# Shaping an antibody interface against a Methylococcaceae toxin

The target is a toxin from Methylococcaceae, possibly one domain of a larger protein. Its binding site spans a helical face and neighbouring strands, and the binder is an antibody Fv.

Target sequence: MSLPDVALILSPQAEEDFTDILQYTLNTWSEAQTYAYRAILDKALLAIQQYPQIGQVRPELSAAHRLFPAGHHIIVYRVKDNTVYVSRILHERMDITRHI

Starting antibody: VH: EVQLVESGAEVKKPGSSVKVSCKASGGTFRVDAFSWVRQAPGQGLEWMGRILPIYGSARYAQKFQGRVTITADESTSTAYMELSSLRSEDTAVYYCARGPPYVLAASLAYWGQGTTVTVSS VL: QSALTQPASVSGSLGQSVTISCTGTSSGFTILSYISWYQQHPGKAPNLMIYDDNRASGVSNRFSGSKSGNTASLTISGLQAEDEADYYCSSNVLFTPWVFGGGTKLTVL

Structure prediction before any mutation:
């Protein structure tokens, strides 16, 4: 395994978001569905790491945040100094401006 | 090329402290995770804790709570592990290990050569 | 134990296949955790072999990982003399402290 050219870092809150999503899914649905959903979240984070500019820019948010969909969730992130900073992973129905 | 070079072997008395260094080269120090893993003679691997230099935060295994301090110095690209109140059962090889904080599985991809710490009365 | 359970030893003949198990105690273990495998030769640091479903760089395709329920497995096919070593599984739930299994000594006959 080699170290990636672009680092991807989850904030403490984004780490909690990820864990809470998987725990909720496991409590609500099957283990198979939870594993599939973990793969969806992982694939989205890898896509952002490979193509940091892939997410939609939201100029009304401070710090030039970008949004990228992952299943029923939105990954909220910003890019600085060749590093992706994931701020939150929020359900698609949430008002993002209230949770940034 | 990624390399981790640990400080030299140490012989310590019970009740004292030891501080092991881990000099990193290659990659980007501040965005990686640095872990400490020890192995007593004839025993298995035991994770002690890790630090994410970019956050300055460390997490510890419950067993070492209160006795271990893990730090990082970005200016020298060096991680440190200090273990206090040493006992004879702390005699072990202490490894530092490095990996990305997130790439599908936070893994210990690169390992130092190990530092032997001997605690004898 | 909250530790991962591995057999203390396994053995296999040259050219055969062997499987080393790693069992957690909680429901959903292999889904809520990332599982890795390490090889350690005597006197040397551990080497990462498998992380989740991926082989580490430079690791032979004779090594493969699998998981189901609360058990992960490392399979080594086409056993060679140099495969004789200790093997450790590890797990972590995202961003939580890692746990290692007790290790398995592989003997190649």
């Amino acid at each position: 395994m080699s170290l990636p050219d672009v680092a991807l870092i989850l904030s403490p809150q984004a780490e909690e978001d990820f864990t809470d999503i998987l725990q909720y899914t496991l409590n609500t649905w099957s283990e198979a569905q939870t594993y599939a959903y973990r793969a969806i979240l992982d694939k989205a984070l890898l896509a952002i790491q490979q193509y940091p500019q892939i997410g939609q820019v939201r100029p009304e948010l401070s710090a030039a945040h970008r949004l990228f969909p992952a299943g029923h969730h939105i990954i909220v992130y910003r890019v600085k100094d060749n590093t992706v900073y994931v701020s939150r992973i929020l359900h698609e129905r949430m008002d993002i401006t209230r949770h940034i | 090329e990624v390399q981790l070079v640990e400080s030299g072997a140490e012989v310590k008395k019970p009740g004292s402290s030891v501080k092991v260094s881990c000099k990193a080269s290659g990659g980007t120090f501040r965005v990686d995770a640095f872990s400490w893993v020890r192995q007593a003679p004839g025993q298995g691997l035991e994770w002690m804790g890790r630090i994410l230099p970019i956050y300055g935060s460390a997490r510890y295994a419950q067993k070492f709570q209160g006795r271990v301090t893990i730090t990082a110095d970005e200016s020298t690209s060096t991680a440190y592990m200090e273990l206090s109140s040493l006992r004879s059962e702390d005699t072990a090889v202490y490894y530092c290990a490095r990996g990305p904080p997130y790439v599908l599985a936070a893994s210990l991809a690169y390992w130092g050569q190990g530092t032997t710490v001997t605690v004898s009365s | 134990q909250s530790a991962l359970t591995q057999p203390a030893s396994v053995s296999g003949s040259l050219g055969q296949s062997v499987t080393i198990s790693c069992t957690g105690t909680s429901s959903g273990f292999t889904i809520l955790s990332y599982i890795s495998w390490y090889q350690q030769h005597p006197g040397k640091a551990p080497n990462l072999m498998i992380y989740d479903d991926n082989r580490a760089s430079g690791v032979s395709n004779r090594f493969s990982g699998s998981k189901s329920g609360n058990t992960a497995s490392l399979t080594i096919s086409g056993l060679q003399a140099e495969d004789e070593a200790d093997y450790y599984c590890s797990s972590n739930v995202l961003f939580t402290p890692w746990v290692f299994g007790g290790g398995t000594k592989l003997t190649v006959l």

The target's strands present A7, I9, T83 and Y85, while its helices present hydrophobic residues such as F18, L22 and L26 among the charged E15, E31, R38 and D42. Numbering runs sequentially along each chain, without a standard antibody scheme. All structures and outcomes here are computed predictions, not laboratory measurements. Each trial modifies the parent sequence, meaning the best design so far.

## Trial 1: Heavy 101

The substitution is P to T at heavy position 101, where the CDR-H3 proline rests on target I9. Predicted binding is unchanged relative to the parent sequence, which is retained.

The threonine only grazes target L8 and I9, and heavy P100 loses contact with target L3. These small losses appear tolerable.

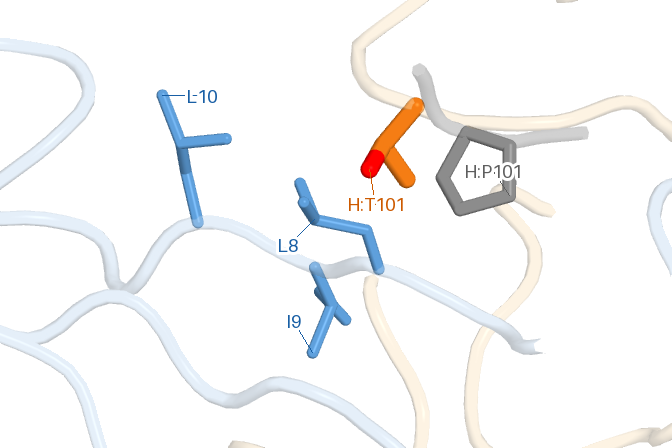
P to T at heavy position 101, with the old side chain gray, the new one orange and target L8, I9 and L10 blue. Throughout, dashed lines are the polar contacts of just the one model drawn; the text follows the consensus of the predictions, so the two can differ.

## Trial 2: Heavy 102 and light 34

Y to I at heavy position 102 accompanies Y to E at light position 34. Both tyrosines hydrogen-bond to target D42; the heavy one also contacts target F18 and L45, and the light one target R38. The variant is predicted to lose affinity and is set aside.

Neither new residue can be placed with confidence. Isoleucine lacks the hydroxyl and glutamate may repel target D42, so either could be responsible.

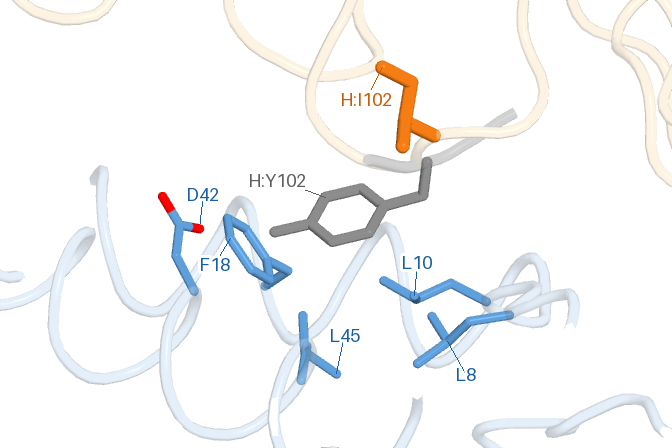
Y to I at heavy position 102, with target F18, D42 and L45.

## Trial 3: Heavy 103

V to G at heavy position 103 removes a CDR-H3 side chain that just reaches target Q49. No change in binding is predicted, and the parent sequence stands.

Glycine makes no lasting contact, while heavy P100 picks up target P4. The valine probably contributes little.

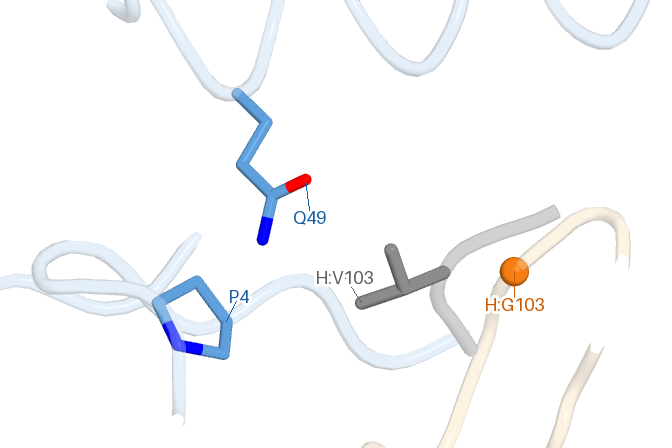
V to G at heavy position 103, with target P4 and Q49.

## Trial 4: Light 28 and 95

The light chain takes G to F at position 28 and F to I at position 95. The CDR-L1 glycine has no stable target contact, whereas the CDR-L3 phenylalanine lies against target L10 and E15. The modelled complex is likely looser, so neither substitution is kept.

The placement of both new residues is uncertain, and the contacts cannot explain the loss.

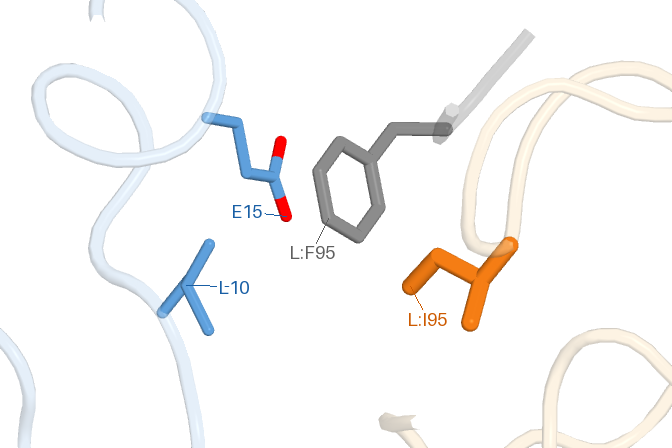
F to I at light position 95, with the variant overlaid on the earlier design's pose beside target L10 and E15.

## Trial 5: Heavy 99 and light 32

G to H at heavy position 99 is paired with L to M at light position 32. The glycine skims target L3, and the leucine contacts target L22. Computed binding is about level with the parent sequence, which stays.

Methionine reaches target L22, Q23 and L26, but histidine finds no steady partner. Target I9 gains heavy V31 and loses heavy P101. Wider contact need not bring a net benefit.

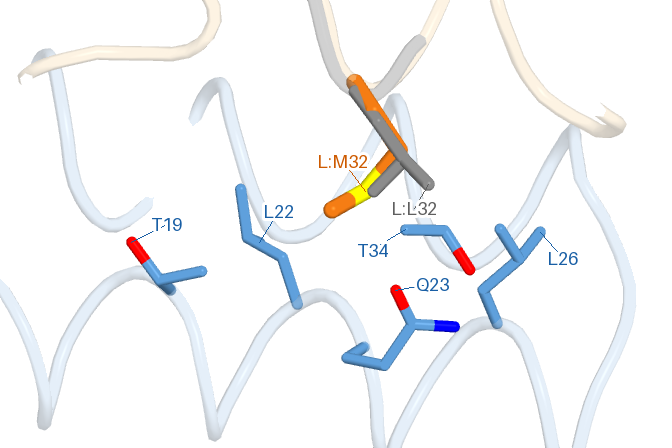
L to M at light position 32, with target L22, Q23 and L26.

## Trial 6: Light 31

The substitution is I to P at light position 31, where the CDR-L1 isoleucine touches target E31 and Y35. The variant is predicted to gain affinity and becomes the parent sequence.

Proline keeps those contacts, adds target L26 and T34, and forms a backbone hydrogen bond to target R38. Light L32 also reaches target Q23, and light K67 hydrogen-bonds to target Y35. The ring restricts backbone rotation and plausibly seats the loop more fully against the helices.

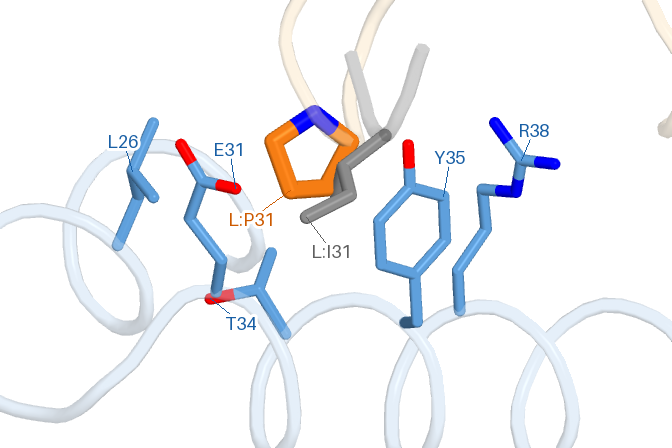
I to P at light position 31, with target L26, E31, T34, Y35 and R38.

## Trial 7: Heavy 31 and 54

The heavy chain takes V to T at position 31 and I to T at position 54. The CDR-H1 valine contacts target A7, and the CDR-H2 isoleucine target I9 and Y85. The predicted change in binding is an increase, and both substitutions are carried forward.

The threonines keep the same partners, while light S33 loses its backbone hydrogen bond to target R38, so the contacts do not explain the gain. Small, partly polar side chains may suit this strand surface, but neither substitution can be credited alone.

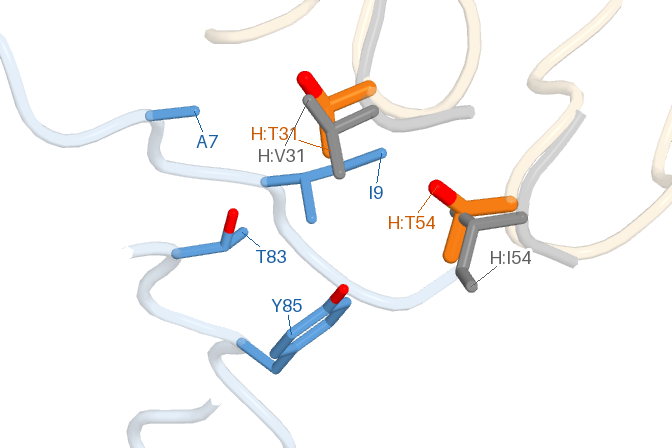
V to T at heavy position 31 and I to T at heavy position 54, with target A7, I9, T83 and Y85.

## Trial 8: Heavy 101 and light 31

P to D at heavy position 101 joins P to L at light position 31. The heavy proline rests on target I9; the light one covers target L26, E31, T34 and Y35 and bonds to R38. The complex is expected to be looser, and both prolines stay.

Aspartate lies near the like-charged target E15, and leucine retains only target E31. Light L32 shifts from target Q23 to T34 and R38, and heavy R30 loses a hydrogen bond to target Y85. Repulsion and poorer loop seating may both contribute.

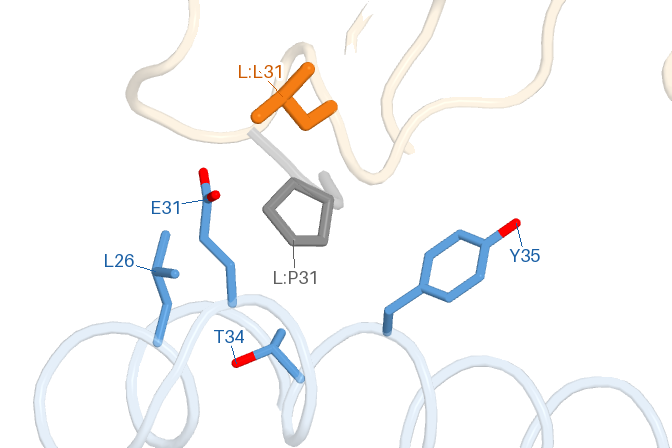
P to L at light position 31, with target L26, E31, T34 and Y35.

## Trial 9: Light 94

L to I at light position 94 alters a CDR-L3 residue lying against target F18, T19 and L22. Predicted binding is unchanged, so the parent sequence keeps leucine.

Isoleucine touches the same residues, and light S33 regains its backbone bond to target R38. The two isomers seem interchangeable in this setting.

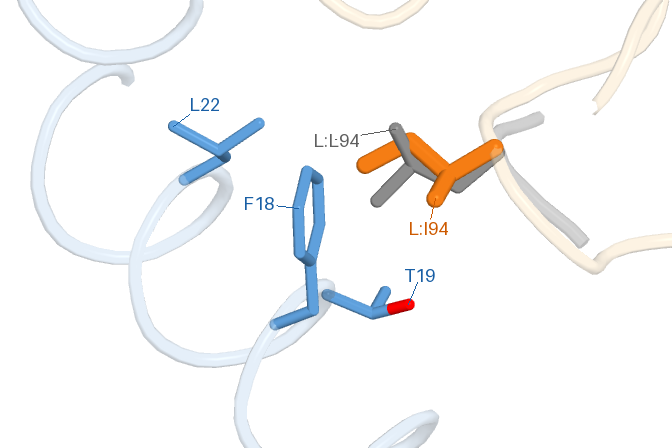
L to I at light position 94, with target F18, T19 and L22.

## Trial 10: Heavy 102 and light 31

Y to T at heavy position 102 accompanies P to F at light position 31. In this parent sequence, the tyrosine contacts target L8 and hydrogen-bonds to Q49, while the proline covers target L26, E31, T34 and Y35. The variant is predicted to keep about the same affinity and is not adopted.

Threonine retains target L8, and light Y34 gains a hydrogen bond to target D42. Phenylalanine covers the same patch as proline, with its backbone bonding to target Y35 instead of R38. That coverage may explain the tolerance, although the substitutions could also offset each other.

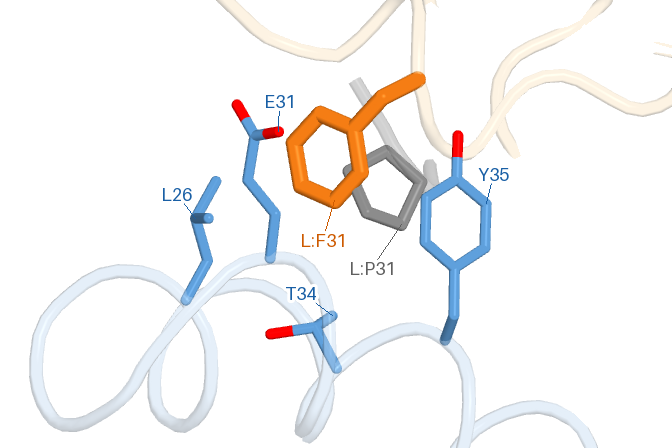
P to F at light position 31, with target L26, E31, T34 and Y35.

## Trial 11: Heavy 54 and light 31

T to I at heavy position 54 and P to I at light position 31 restore starting residues. The threonine contacts target I9 and Y85, and the proline the helical patch around target T34. A decrease in binding is predicted, and the parent sequence stands.

Heavy I54 keeps the same partners, but light I31 loses target L26, T34 and the bond to R38. This agrees with trial 6, though the heavy substitution may share responsibility.

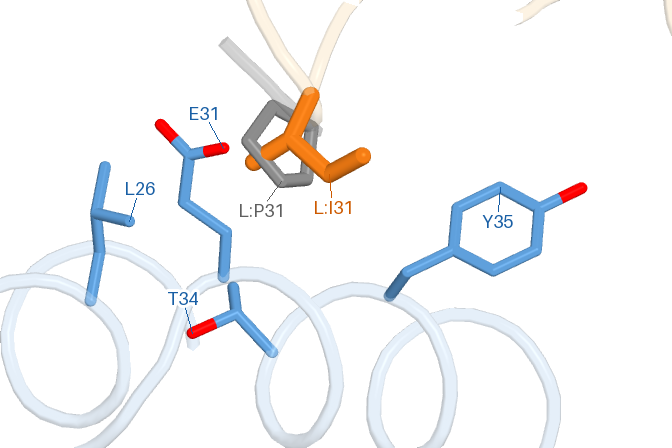
P to I at light position 31, with target L26, E31, T34 and Y35.

## Trial 12: Heavy 104

The substitution is L to K at heavy position 104, where the CDR-H3 leucine touches target D42. The modelled complex is likely no tighter or looser, and leucine stays.

Lysine also lies against target D42, but no salt bridge appears. Proximity to an opposite charge is apparently not enough.

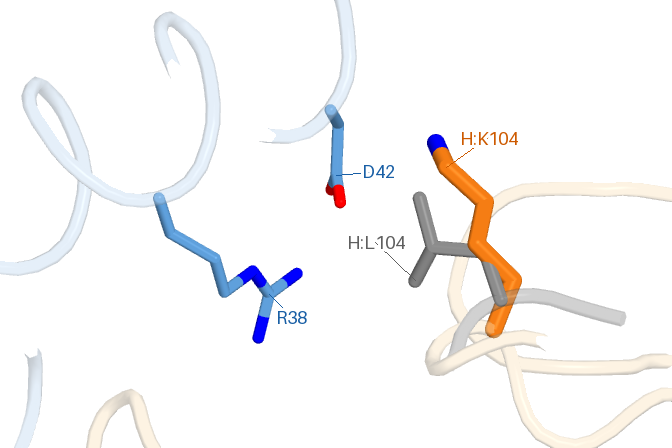
L to K at heavy position 104, with target R38 and D42.

## Trial 13: Heavy 54 and 55

The heavy chain takes T to L at position 54 and Y to F at position 55. The threonine contacts target I9 and Y85, and the tyrosine target I9, S11 and P12. Predicted binding is weakened, and both substitutions are dropped.

Leucine keeps the threonine's partners, while phenylalanine loses target S11. Hydrogen bonds from heavy R30 to target Y85 and from light Y34 to target R38 also disappear. Both substitutions remove a hydroxyl, suggesting that CDR-H2 benefits from some polarity.

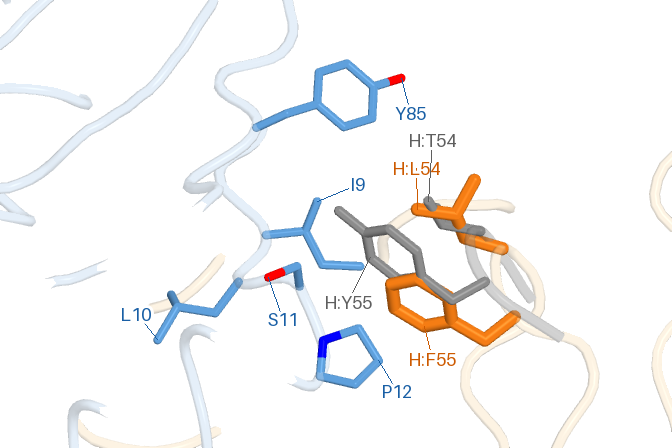
T to L at heavy position 54 and Y to F at heavy position 55, with target I9, S11, P12 and Y85.

## Trial 14: Light 94 and 95

The light chain takes L to I at position 94 and F to G at position 95. The leucine contacts target F18, T19 and L22, and the phenylalanine target L10, E15 and F18. The variant is expected to gain affinity and becomes the parent sequence.

Glycine only brushes target E15, but isoleucine now meets target E15 and F18 and makes a backbone hydrogen bond to T19. Light S33 and Y34 bond to target R38 and D42 respectively, though heavy R30 loses its bond to target Y85. Because isoleucine alone is neutral in trial 9, glycine appears to make the difference, at least in this pairing. Less bulk and more backbone freedom may let the loop settle.

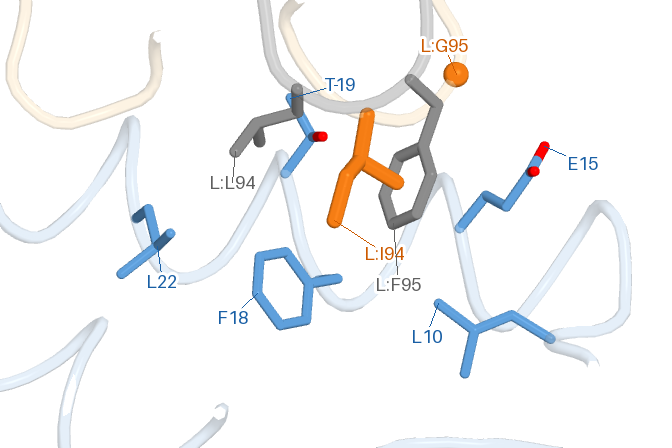
L to I at light position 94 and F to G at light position 95, with target L10, E15, F18, T19 and L22.

## Trial 15: Heavy 101 and light 93

P to T at heavy position 101 joins V to A at light position 93. The proline rests on target I9, and the valine grazes target T19. The computed change in binding is a decrease, so neither is kept.

Threonine only skims target L8, and alanine has no lasting contact. The neutral result in trial 1 points toward the alanine, perhaps through lost support for CDR-L3, but the parent sequence has changed since then.

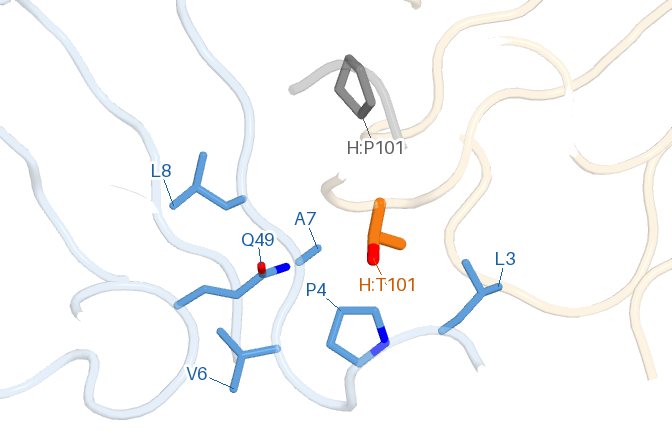
P to T at heavy position 101, with the old binder overlaid on the new pose near target L3, A7 and L8.

## Trial 16: Light 31 and 94

The light chain takes P to L at position 31 and I to D at position 94. The proline covers the helical patch around target T34, and the isoleucine engages target E15, F18 and T19. The complex is predicted to be far looser, and the parent sequence is retained.

Leucine makes only glancing contact with target L26 and R38, as does aspartate with target T19. Target R38 also loses its hydrogen bond with light S33 and its salt bridge with light D52. Disturbing both loops together probably unseats much of the light chain.

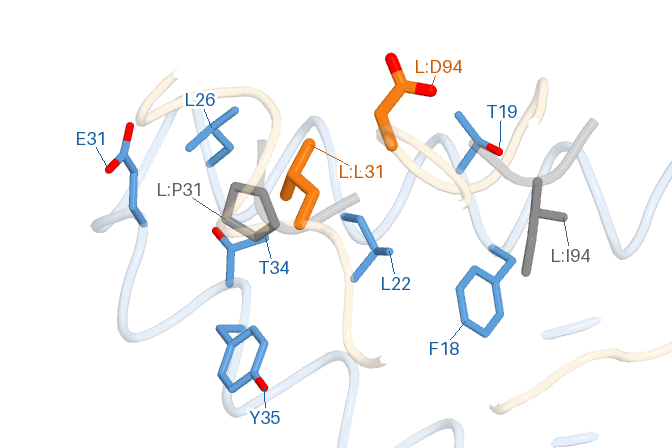
P to L at light position 31 and I to D at light position 94, with target F18, T19, L26 and Y35.

## The resulting design

The best design comes from trial 14 and is predicted to bind far better than the start. It carries the new residues heavy T31 and T54 and light P31, I94 and G95, and its interface is modelled with confidence.

Final antibody: VH: EVQLVESGAEVKKPGSSVKVSCKASGGTFRTDAFSWVRQAPGQGLEWMGRILPTYGSARYAQKFQGRVTITADESTSTAYMELSSLRSEDTAVYYCARGPPYVLAASLAYWGQGTTVTVSS VL: QSALTQPASVSGSLGQSVTISCTGTSSGFTPLSYISWYQQHPGKAPNLMIYDDNRASGVSNRFSGSKSGNTASLTISGLQAEDEADYYCSSNVIGTPWVFGGGTKLTVL

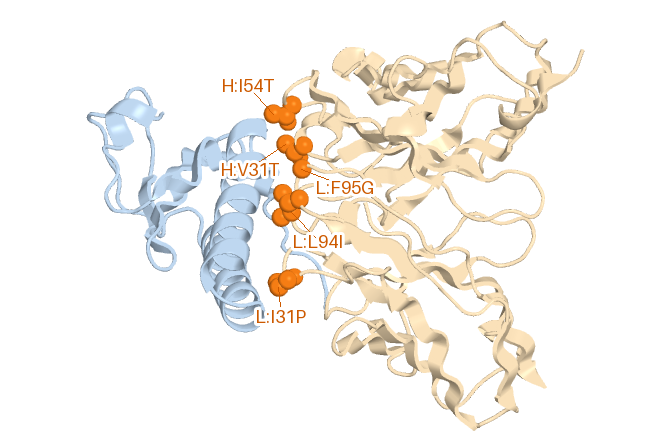
The final complex, with the target pale blue, the binder pale orange and side chains that differ from the start as orange spheres.

## What this target wants from a binder

On the helices, the predictions favor a residue at light position 31 that covers target L26, E31, T34 and Y35. Proline has the clearest support, and phenylalanine may be tolerated. Hydrophobic residues at light positions 32 and 94 meet target L22 and F18 respectively, with glycine favored at light position 95 beside I94.

On the strands, the predictions favor the threonine pair at heavy positions 31 and 54, with heavy Y55 and P101 against target I9. The site's charges find specific partners in the final model: target E15 pairs with heavy R50 and R59, target R38 with light D52 and the CDR-L1 backbone, and target D42 with heavy Y102 and light Y34.

The predictions disfavor isoleucine or leucine at light position 31, a more hydrophobic pair at heavy positions 54 and 55, and acidic residues at heavy position 101 or light positions 34 and 94. Most of these cautions come from paired substitutions, so they apply more firmly to the combinations tried than to any single residue.